The target is an Alistipes acetyltransferase of the GNAT family.

Target sequence: MVRQEALPAAEIYVIRDSGNGFAAFAGIGADRLEMLFVAPSARGKGLGRELVEHVAVHCGVRRVDVNEQNAQAAGFYARMGFRIVSRDALDPSGRPYPILHLER

Starting nanobody, numbered sequentially along its chain: EVQLLESGGGLVQPGGSLRLSCAASGRTSNIPLMGWFRQAPGKGREFVATITVEYGATYYGDSVKGRFTISRDNSKNTAYLQMNSLRAEDTAVYYCAAVRLTSSSYYLSKSYYYWGQGTQVTVSS

A model of the two together, with the target as the first chain:
Amino acid sequence: MVRQEALPAAEIYVIRDSGNGFAAFAGIGADRLEMLFVAPSARGKGLGRELVEHVAVHCGVRRVDVNEQNAQAAGFYARMGFRIVSRDALDPSGRPYPILHLER
Amino acid sequence: EVQLLESGGGLVQPGGSLRLSCAASGRTSNIPLMGWFRQAPGKGREFVATITVEYGATYYGDSVKGRFTISRDNSKNTAYLQMNSLRAEDTAVYYCAAVRLTSSSYYLSKSYYYWGQGTQVTVSS
């Protein structure tokens, strides 16, 4: 039997909209939240929170990285129970955009 | 069904650039996400980049942030990956991927991928 794929950063959980698209999605890899998107028309309805809680509870996701300068995203994850565990002064490309490493 | 066709791979010197294209055909109305993954010899498939088809929001793997740019053609089901400042460790088969929405997933569900056949990128002097 050929394995479909290793558990990569490409697992996607989707909340559908009422049409032919999606309202929100979360992308995960191992125990890290890699992507979180909420469509502009669906914002303010708690979908980001719902996705994060789903993958944390059911998929074992406990880590997320956020740019230190993105205070809105950092605040969102703090409200979701993530806490800063470390900080890199440079981003993965070596640029001076500090990264906060959060865990819950 | 959806079919994905990659193009633009090849041999390039370190520090060089390549632009990959991925054209989606078939039943393309239910593709909210297109993206790229890569697989180097002896390694698992690694996330490279994704773009939301309708909204243009982009996401990148850590190893390519700042060097690669994903984009799309507004009038077509085509995603592009502009790869700059290429390094030997970028050598891999690059796969286009698209996320499929199913009619049975009304609220929250795990999605399935469609995959292209891959295009080889080799970064070597």
């Amino acid at each position: 039997m050929v394995r479909q794929e290793a558990l990569p950063a490409a697992e996607i959980y989707v909340i559908r909209d009422s049409g032919n698209g999606f309202a929100a999605f979360a992308g995960i890899g191992a125990d890290r939240l890699e992507m979180l998107f909420v469509a502009p028309s669906a914002r303010g309805k708690g979908l980001g929170r719902e996705l994060v809680e789903h993958v944390a509870v059911h998929c074992g996701v406990r880590r997320v990285d956020v740019n230190e300068q993105n205070a809105q995203a950092a605040g969102f994850y703090a409200r979701m129970g993530f806490r800063i565990v470390s900080r890199d002064a440079l981003d993965p490309s070596g640029r001076p955009y500090p990264i906060l490493h959060l865990e819950r | 069904e959806v079919q994905l066709l990659e193009s633009g791979g090849g041999l390039v010197q370190p520090g060089g650039s390549l632009r990959l294209s991925c054209a989606a055909s078939g039943r393309t109305s239910n593709i909210p996400l297109m993206g790229w993954f890569r697989q180097a010899p002896g390694k698992g498939r690694e996330f490279v980049a994704t773009i939301t088809v309708e909204y243009g929001a982009t996401y990148y793997g850590d190893s390519v942030k700042g060097r690669f740019t994903i984009s799309r053609d507004n009038s077509k089901n085509t995603a592009y990956l502009q790869m700059n400042s290429l390094r030997a460790e970028d050598t891999a088969v690059y796969y286009c991927a698209a996320v499929r929405l199913t009619s049975s997933s009304y609220y929250l569900s795990k999605s399935y991928y469609y995959w292209g056949q891959g295009t080889q990128v080799t970064v070597s002097s």

All structures and binding effects described here were computed rather than measured, so they may be mistaken.

The first variant combined Pro32Ala and Tyr107Phe in the binder. Pro32, in CDR1, had rested against the target's Phe22. Tyr107, in CDR3, had contacted target Ile15, hydrogen-bonded to Glu50 and paired its backbone with that of Arg16. The variant scored below the parent sequence, the best design so far. It could not be placed reliably on the target, so contacts could not explain the result, although phenylalanine lacks the hydroxyl needed for the Glu50 bond.

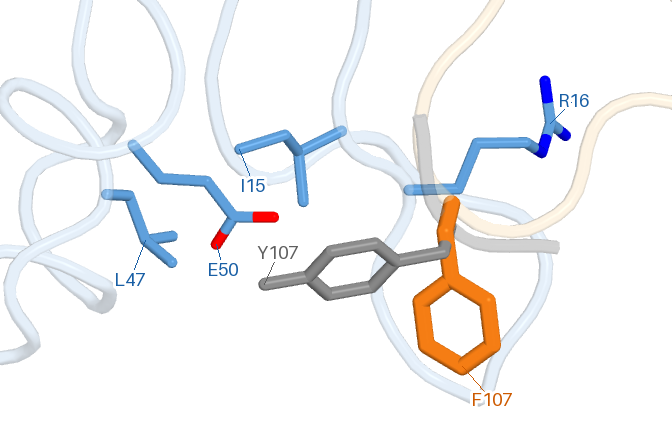
Tyr107Phe is shown with the old side chain in gray, the new one in orange, and target Ile15, Arg16, Leu47 and Glu50 in blue. Here and below, any dashes link polar atoms that lie close in one sampled model; some don't hold up in repeat predictions, and the text doesn't count them.

Ser29Phe, Tyr107Trp and Tyr113Leu came next. Ser29 had no consistent partner, while Tyr107 lay against target Ile15 and Glu50, and Tyr113 against target Ala10 and Ile12. Together the substitutions were predicted to be very harmful. Again no dependable binding geometry emerged, leaving the cause open.

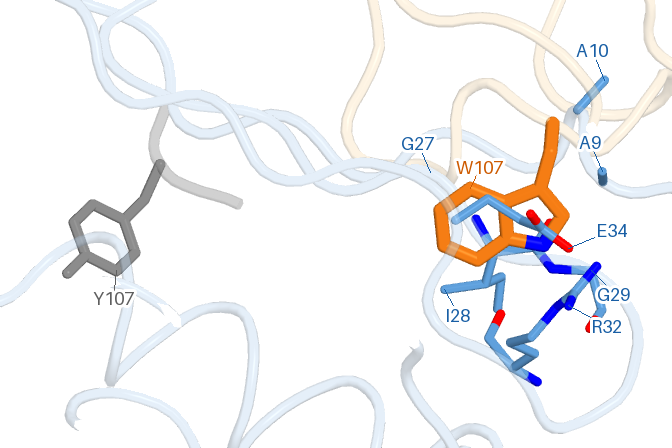
Tyr107Trp appears with the variant laid onto the parent's pose, with target residues including Ala9, Ala10, Arg32 and Glu34.

Another variant carried Tyr106Thr, Ser111Ala and Tyr113Trp, all in CDR3. Tyr106 had only grazed target Arg16, Ser111 had paired backbones with target Ile12, and Tyr113 had covered Ala10 and Ile12. This variant scored far above the parent sequence and replaced it. Ala111 kept the backbone bond and added packing against Ile12, while Trp113 stayed on Ile12 and hydrogen-bonded to the Ala10 backbone. Thr106 remained peripheral. A methyl group and an indole plausibly suited this nonpolar patch and its available backbone carbonyl, but no substitution could be credited alone.

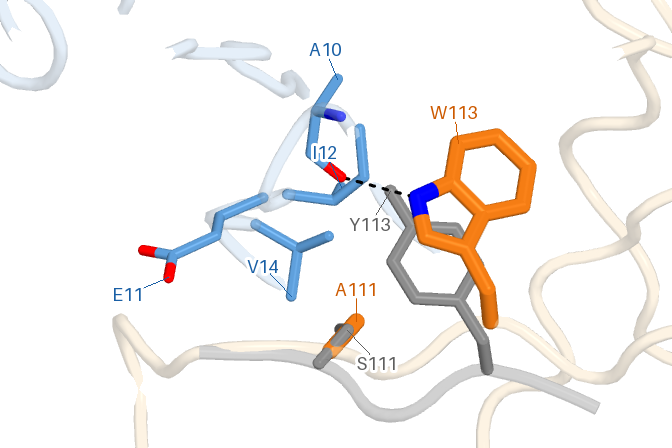
Tyr113Trp and Ser111Ala are shown beside target Ala10, Glu11, Ile12 and Val14.

On the new parent, Tyr55Leu was combined with Tyr107Lys and Ser109Trp. Tyr55, in CDR2, had spanned target Phe37, Ala39 and Pro40. Tyr107 had bonded to target Glu50, and Ser109 to the backbone of target Val14. The result scored far below the parent sequence. Lys107 formed a salt bridge with Glu50 and Trp109 lay against Val14 and Arg16, but Leu55 only brushed Ala39, and binder Asp62 lost its salt bridge to target Arg32. The losses may have outweighed the new CDR3 contacts.

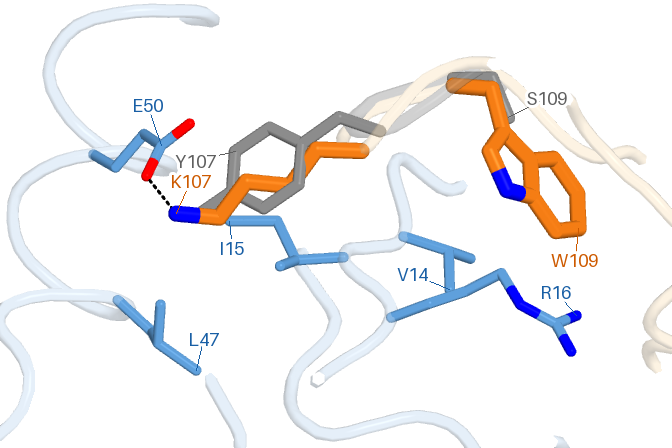
Tyr107Lys and Ser109Trp are drawn with target Val14, Ile15, Arg16, Leu47 and Glu50.

Asn30Gly, Tyr55Phe and Leu101Ala altered all three binding loops. Asn30 had hydrogen-bonded to the backbone of target Asn20, Tyr55 had covered target Phe37, Ala39 and Pro40, and Leu101 had touched target Val14. The combination was predicted to be harmful. Gly30 made no lasting contact, Phe55 lost Ala39, and Ala101 met target Phe22 instead of Val14. The backbone of binder Thr102 also lost its bond to target Arg16. Trimming these side chains probably loosened the fit in several places.

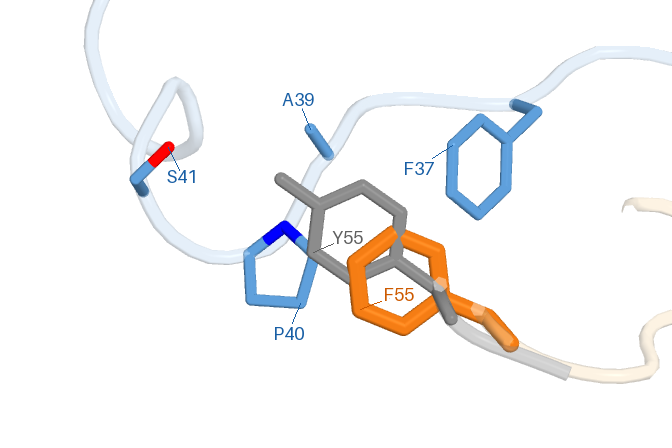
Tyr55Phe is shown with target Phe37, Ala39, Pro40 and Ser41.

Tyr55Leu was then paired with Ser104Asp and Ser109Leu. Tyr55 had occupied the patch around target Pro40, Ser104 had touched target Arg16, and Ser109 had paired with target Val14. This variant scored well below the parent sequence. The binder shifted, and Leu55 had no stable contact. Asp104 hardly reached Arg16 despite its opposite charge, while Leu109 added packing on Val14 and Arg16. Leucine again seemed a poor replacement for the flat ring at position 55, although both variants containing it also enlarged residue 109.

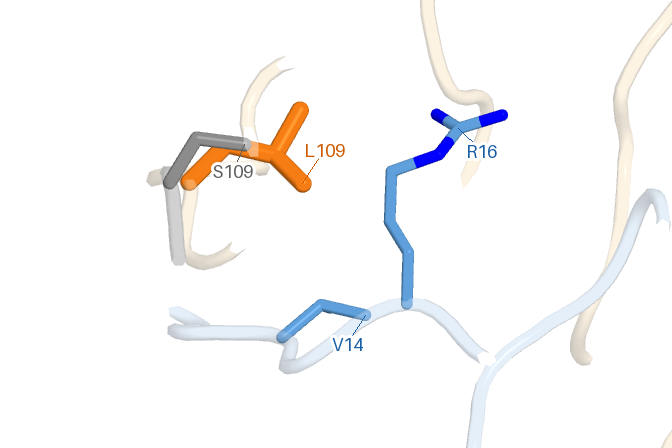
Ser109Leu appears next to target Val14 and Arg16.

Tyr107His and Ala111Phe changed the ring that bonded to target Glu50 and the methyl group that rested on target Ile12. The pair scored below the parent sequence. His107 kept hydrogen bonds to Glu50 and the Arg16 backbone but no longer packed against Glu50. Phe111 kept its backbone bond while its packing moved from Ile12 to target Val14. Preserving these hydrogen bonds was apparently not enough when the side chains fitted differently.

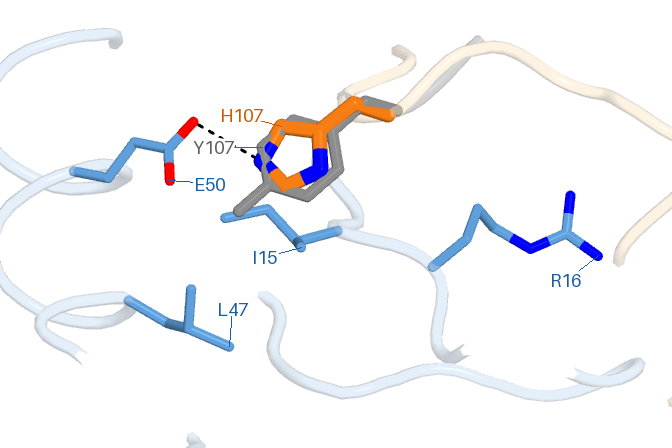
Tyr107His is drawn among target Ile15, Arg16, Leu47 and Glu50.

Tyr55Asn and Tyr107Trp replaced the tyrosines that lay against target Phe37, Ala39 and Pro40 and against target Ile15 and Glu50, respectively. This change was predicted to be strongly harmful. The modelled placement was too uncertain to reveal new contacts or to show which substitution mattered more.

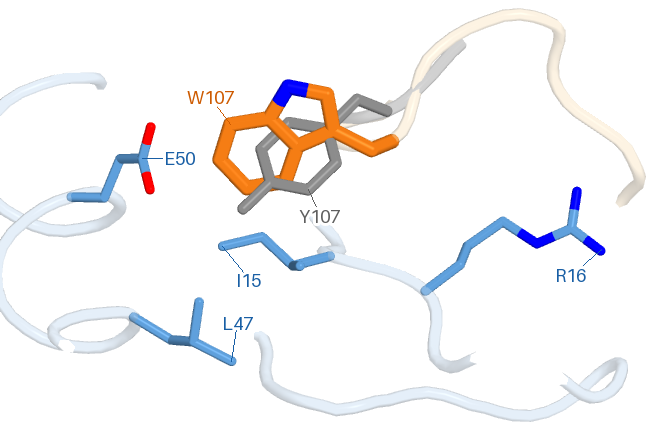
Tyr107Trp is shown with target Ile15, Arg16, Leu47 and Glu50.

The next variant introduced Tyr59Val and Leu101Val. Tyr59, in CDR2, had contacted target Met35 and Phe37 and hydrogen-bonded to the Leu36 backbone, while Leu101 had touched target Val14. It scored far below the parent sequence. Val59 retained only Phe37, Val101 moved to target Phe22, and the binder repositioned so that its Tyr55 reached target Asp17 and Gly21. The shorter valines probably could not span the same gaps, and valine has no hydroxyl to offer Leu36.

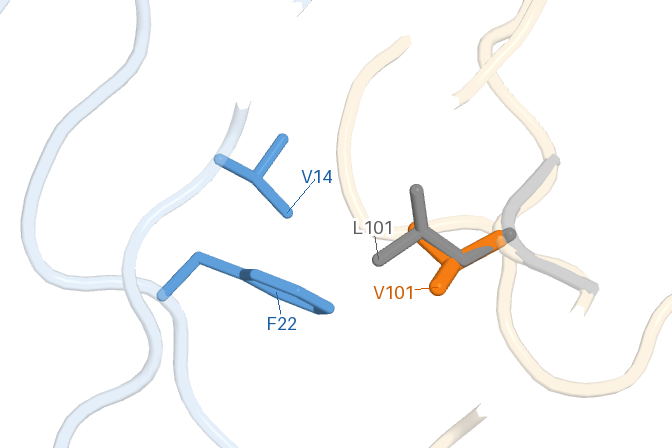
Leu101Val appears with target Val14 and Phe22, with the old binder laid onto the new pose.

Pro32Leu changed the residue against target Phe22, and Ala111Ser restored serine where alanine had packed against target Ile12. The pair was predicted to be harmless but no improvement, and the parent sequence was kept. Leu32 reached both Phe22 and target Phe25, whereas Ser111 held the backbone bond to Ile12 without the packing. Either both effects were small or a gain at one site offset a loss at the other.

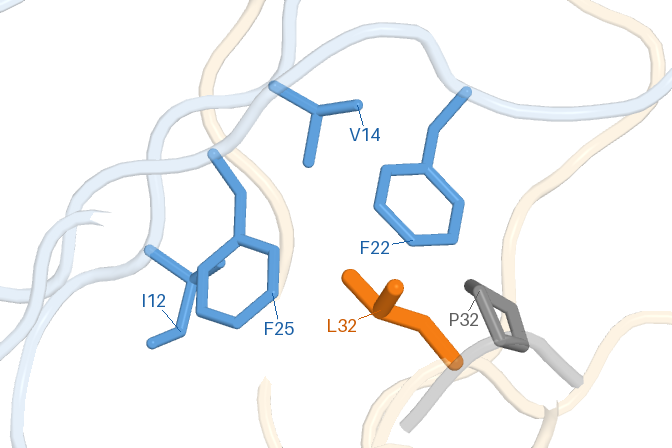
Pro32Leu is shown beside target Ile12, Val14, Phe22 and Phe25.

Pro32Ile was tried with Thr52Val. Pro32 had touched target Phe22, and Thr52, in CDR2, had sat against target Phe25 and Phe37. Scoring above the parent sequence, this variant became the new parent. Ile32 and Val52 kept the same partners, while binder Asn30 and Ser103 lost their hydrogen bonds to target Asn20, so new contacts at the substituted sites did not explain the gain. Valine replaces threonine's hydroxyl with a methyl, and both new side chains may simply have suited the aromatic surface better. Their contributions were not separated.

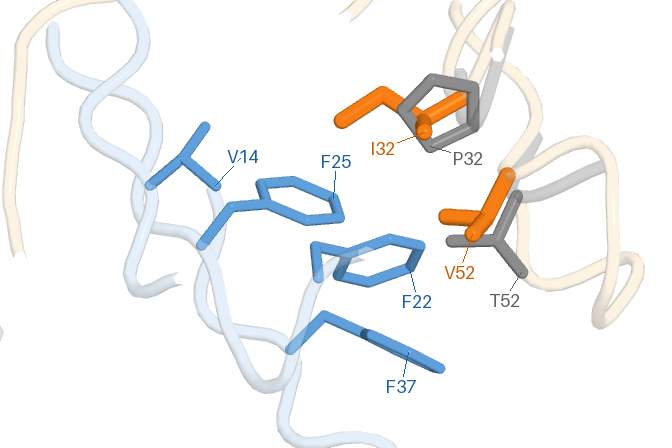
Thr52Val and Pro32Ile are drawn with target Val14, Phe22, Phe25 and Phe37.

Asn30Val and Tyr55Met followed. In this parent, Asn30 only skimmed target Asn20, and Tyr55 contacted target Phe22, Phe37, Ala39 and Pro40. The substitutions were predicted to be harmful. Val30 found no regular partner, Met55 kept all but Pro40, and binder Leu101 lost contact with target Val14 and Phe22. A flexible methionine may have covered the patch less well than a tyrosine ring, which often stacks favorably on proline.

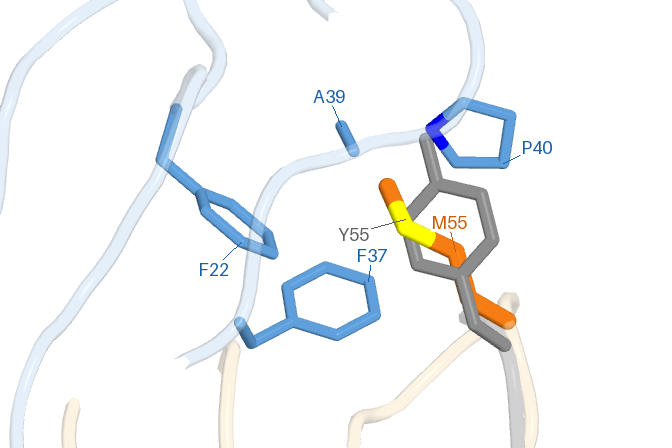
Tyr55Met appears with target Phe22, Phe37, Ala39 and Pro40.

Ile32Leu and Leu108Ile exchanged side chains for their isomers. Ile32 had touched target Phe22, and Leu108 had nestled against target Ile15 and the helix residues Leu51 and His54. The variant scored about level with the parent sequence and was not carried forward. Leu32 added target Phe25 and Ile108 added target Tyr13, while binder Tyr107 lost its backbone bond to target Arg16. Both sites seemed to tolerate different branching in a hydrophobic side chain.

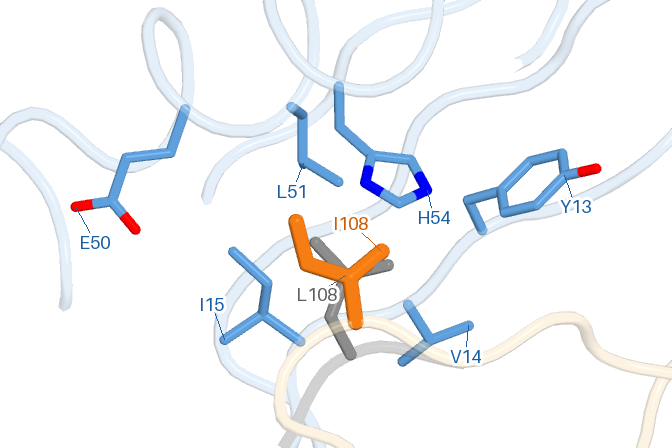
Leu108Ile is shown among target Tyr13, Val14, Ile15, Glu50, Leu51 and His54.

Tyr59Phe was combined with Val99Arg. Tyr59 had rested on target Met35 and bonded to the Leu36 backbone, and Val99, in CDR3, had made only glancing contact with target Ile12. The prediction placed this variant far below the parent sequence. Phe59 packed against target Met35, Leu36 and Phe37 but made no hydrogen bond. Arg99 contacted Ile12 and bonded to the backbone of target Ala10. The missing hydroxyl was a plausible cause, as was a large charged group beside nonpolar Ile12.

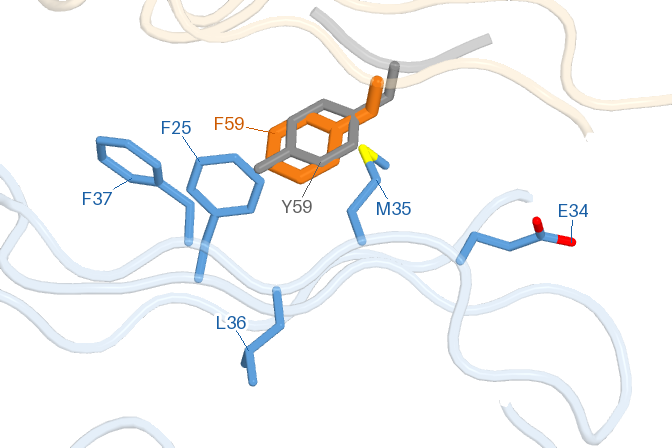
Tyr59Phe is drawn with target Phe25, Glu34, Met35, Leu36 and Phe37.

Thr106Gly, Ser109Glu and Trp113Tyr were made together. Thr106 had scarcely touched target Arg16, Ser109 had paired with target Val14, and Trp113 had bonded to the target's Ala10 backbone while covering Ile12. This set was predicted to be harmful. Gly106 stayed peripheral and Glu109 gained a salt bridge with Arg16, but Tyr113 lay on Ala10 and Ile12 without the hydrogen bond. That loss may have mattered, consistent with the earlier improvement when tryptophan entered, and an exposed salt bridge often adds little.

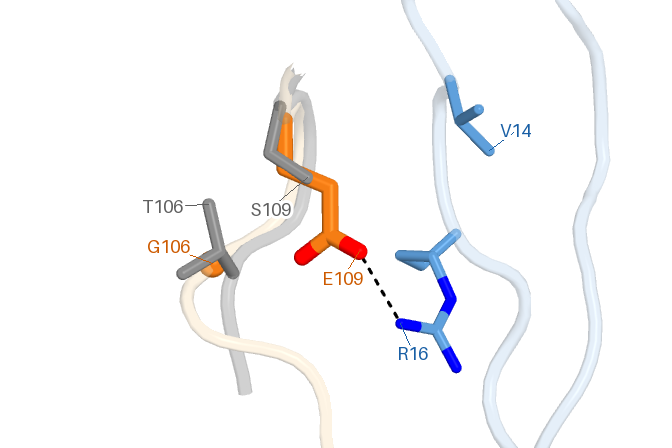
Ser109Glu and Thr106Gly appear beside target Val14 and Arg16.

Tyr59Leu and Trp113Asp replaced aromatic residues that had hydrogen-bonded to the target backbone at Leu36 and Ala10, respectively. The variant scored far below the parent sequence. Leu59 touched target Glu34 and Met35 without the bond, and Asp113 made no persistent contact. The binder shifted, taking its Phe47 and Thr50 off Met35. Removing both rings probably weakened separate anchors at once.

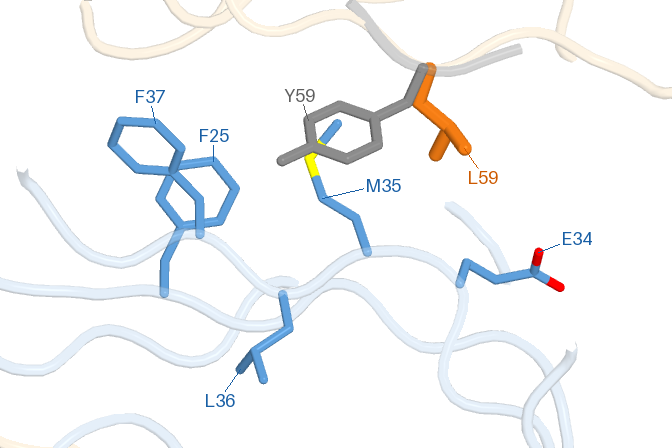
Tyr59Leu is shown with target Phe25, Glu34, Met35, Leu36 and Phe37.

The best design overall carried Pro32Ile, Thr52Val, Tyr106Thr, Ser111Ala and Tyr113Trp. It scored far above the starting nanobody, and its interface was predicted with confidence.

Final sequence: EVQLLESGGGLVQPGGSLRLSCAASGRTSNIILMGWFRQAPGKGREFVATIVVEYGATYYGDSVKGRFTISRDNSKNTAYLQMNSLRAEDTAVYYCAAVRLTSSSTYLSKAYWYWGQGTQVTVSS

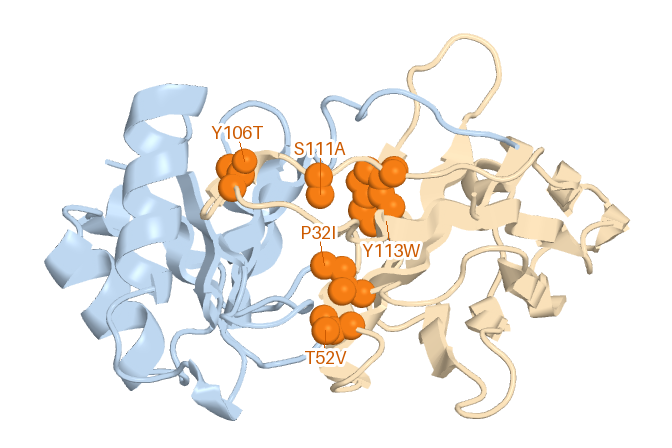
The whole final complex is shown with the target in pale blue, the binder in pale orange, and side chains that differ from the start as orange spheres.

The predictions favored a binder whose CDR3 paired backbones with the target strand from Ile12 to Arg16, through binder positions 107, 109 and 111. Along that stretch they favored tyrosine at 107 against target Ile15 and Glu50, leucine or isoleucine at 108 against the helix, serine at 109, a small residue at 111, and tryptophan at 113 to cover target Ile12 and bond to Ala10. On the neighboring surface of target Phe22, Phe25, Met35 and Phe37, they favored aliphatic side chains at binder positions 32 and 52, leucine at 101, and tyrosines at 55 and 59, the latter bonding to the target's Leu36 backbone. Salt bridges from binder Asp62 to target Arg32 and from binder Lys110 to target Glu11 were present in the final model but were never tested by substitution.

The predictions disfavored every variant that replaced binder Tyr55, Tyr59 or Tyr107, shortened Leu101 or enlarged Ser109, even when it gained packing or a salt bridge. Because substitutions always came in combination, these preferences were inferred from patterns across variants rather than established one position at a time.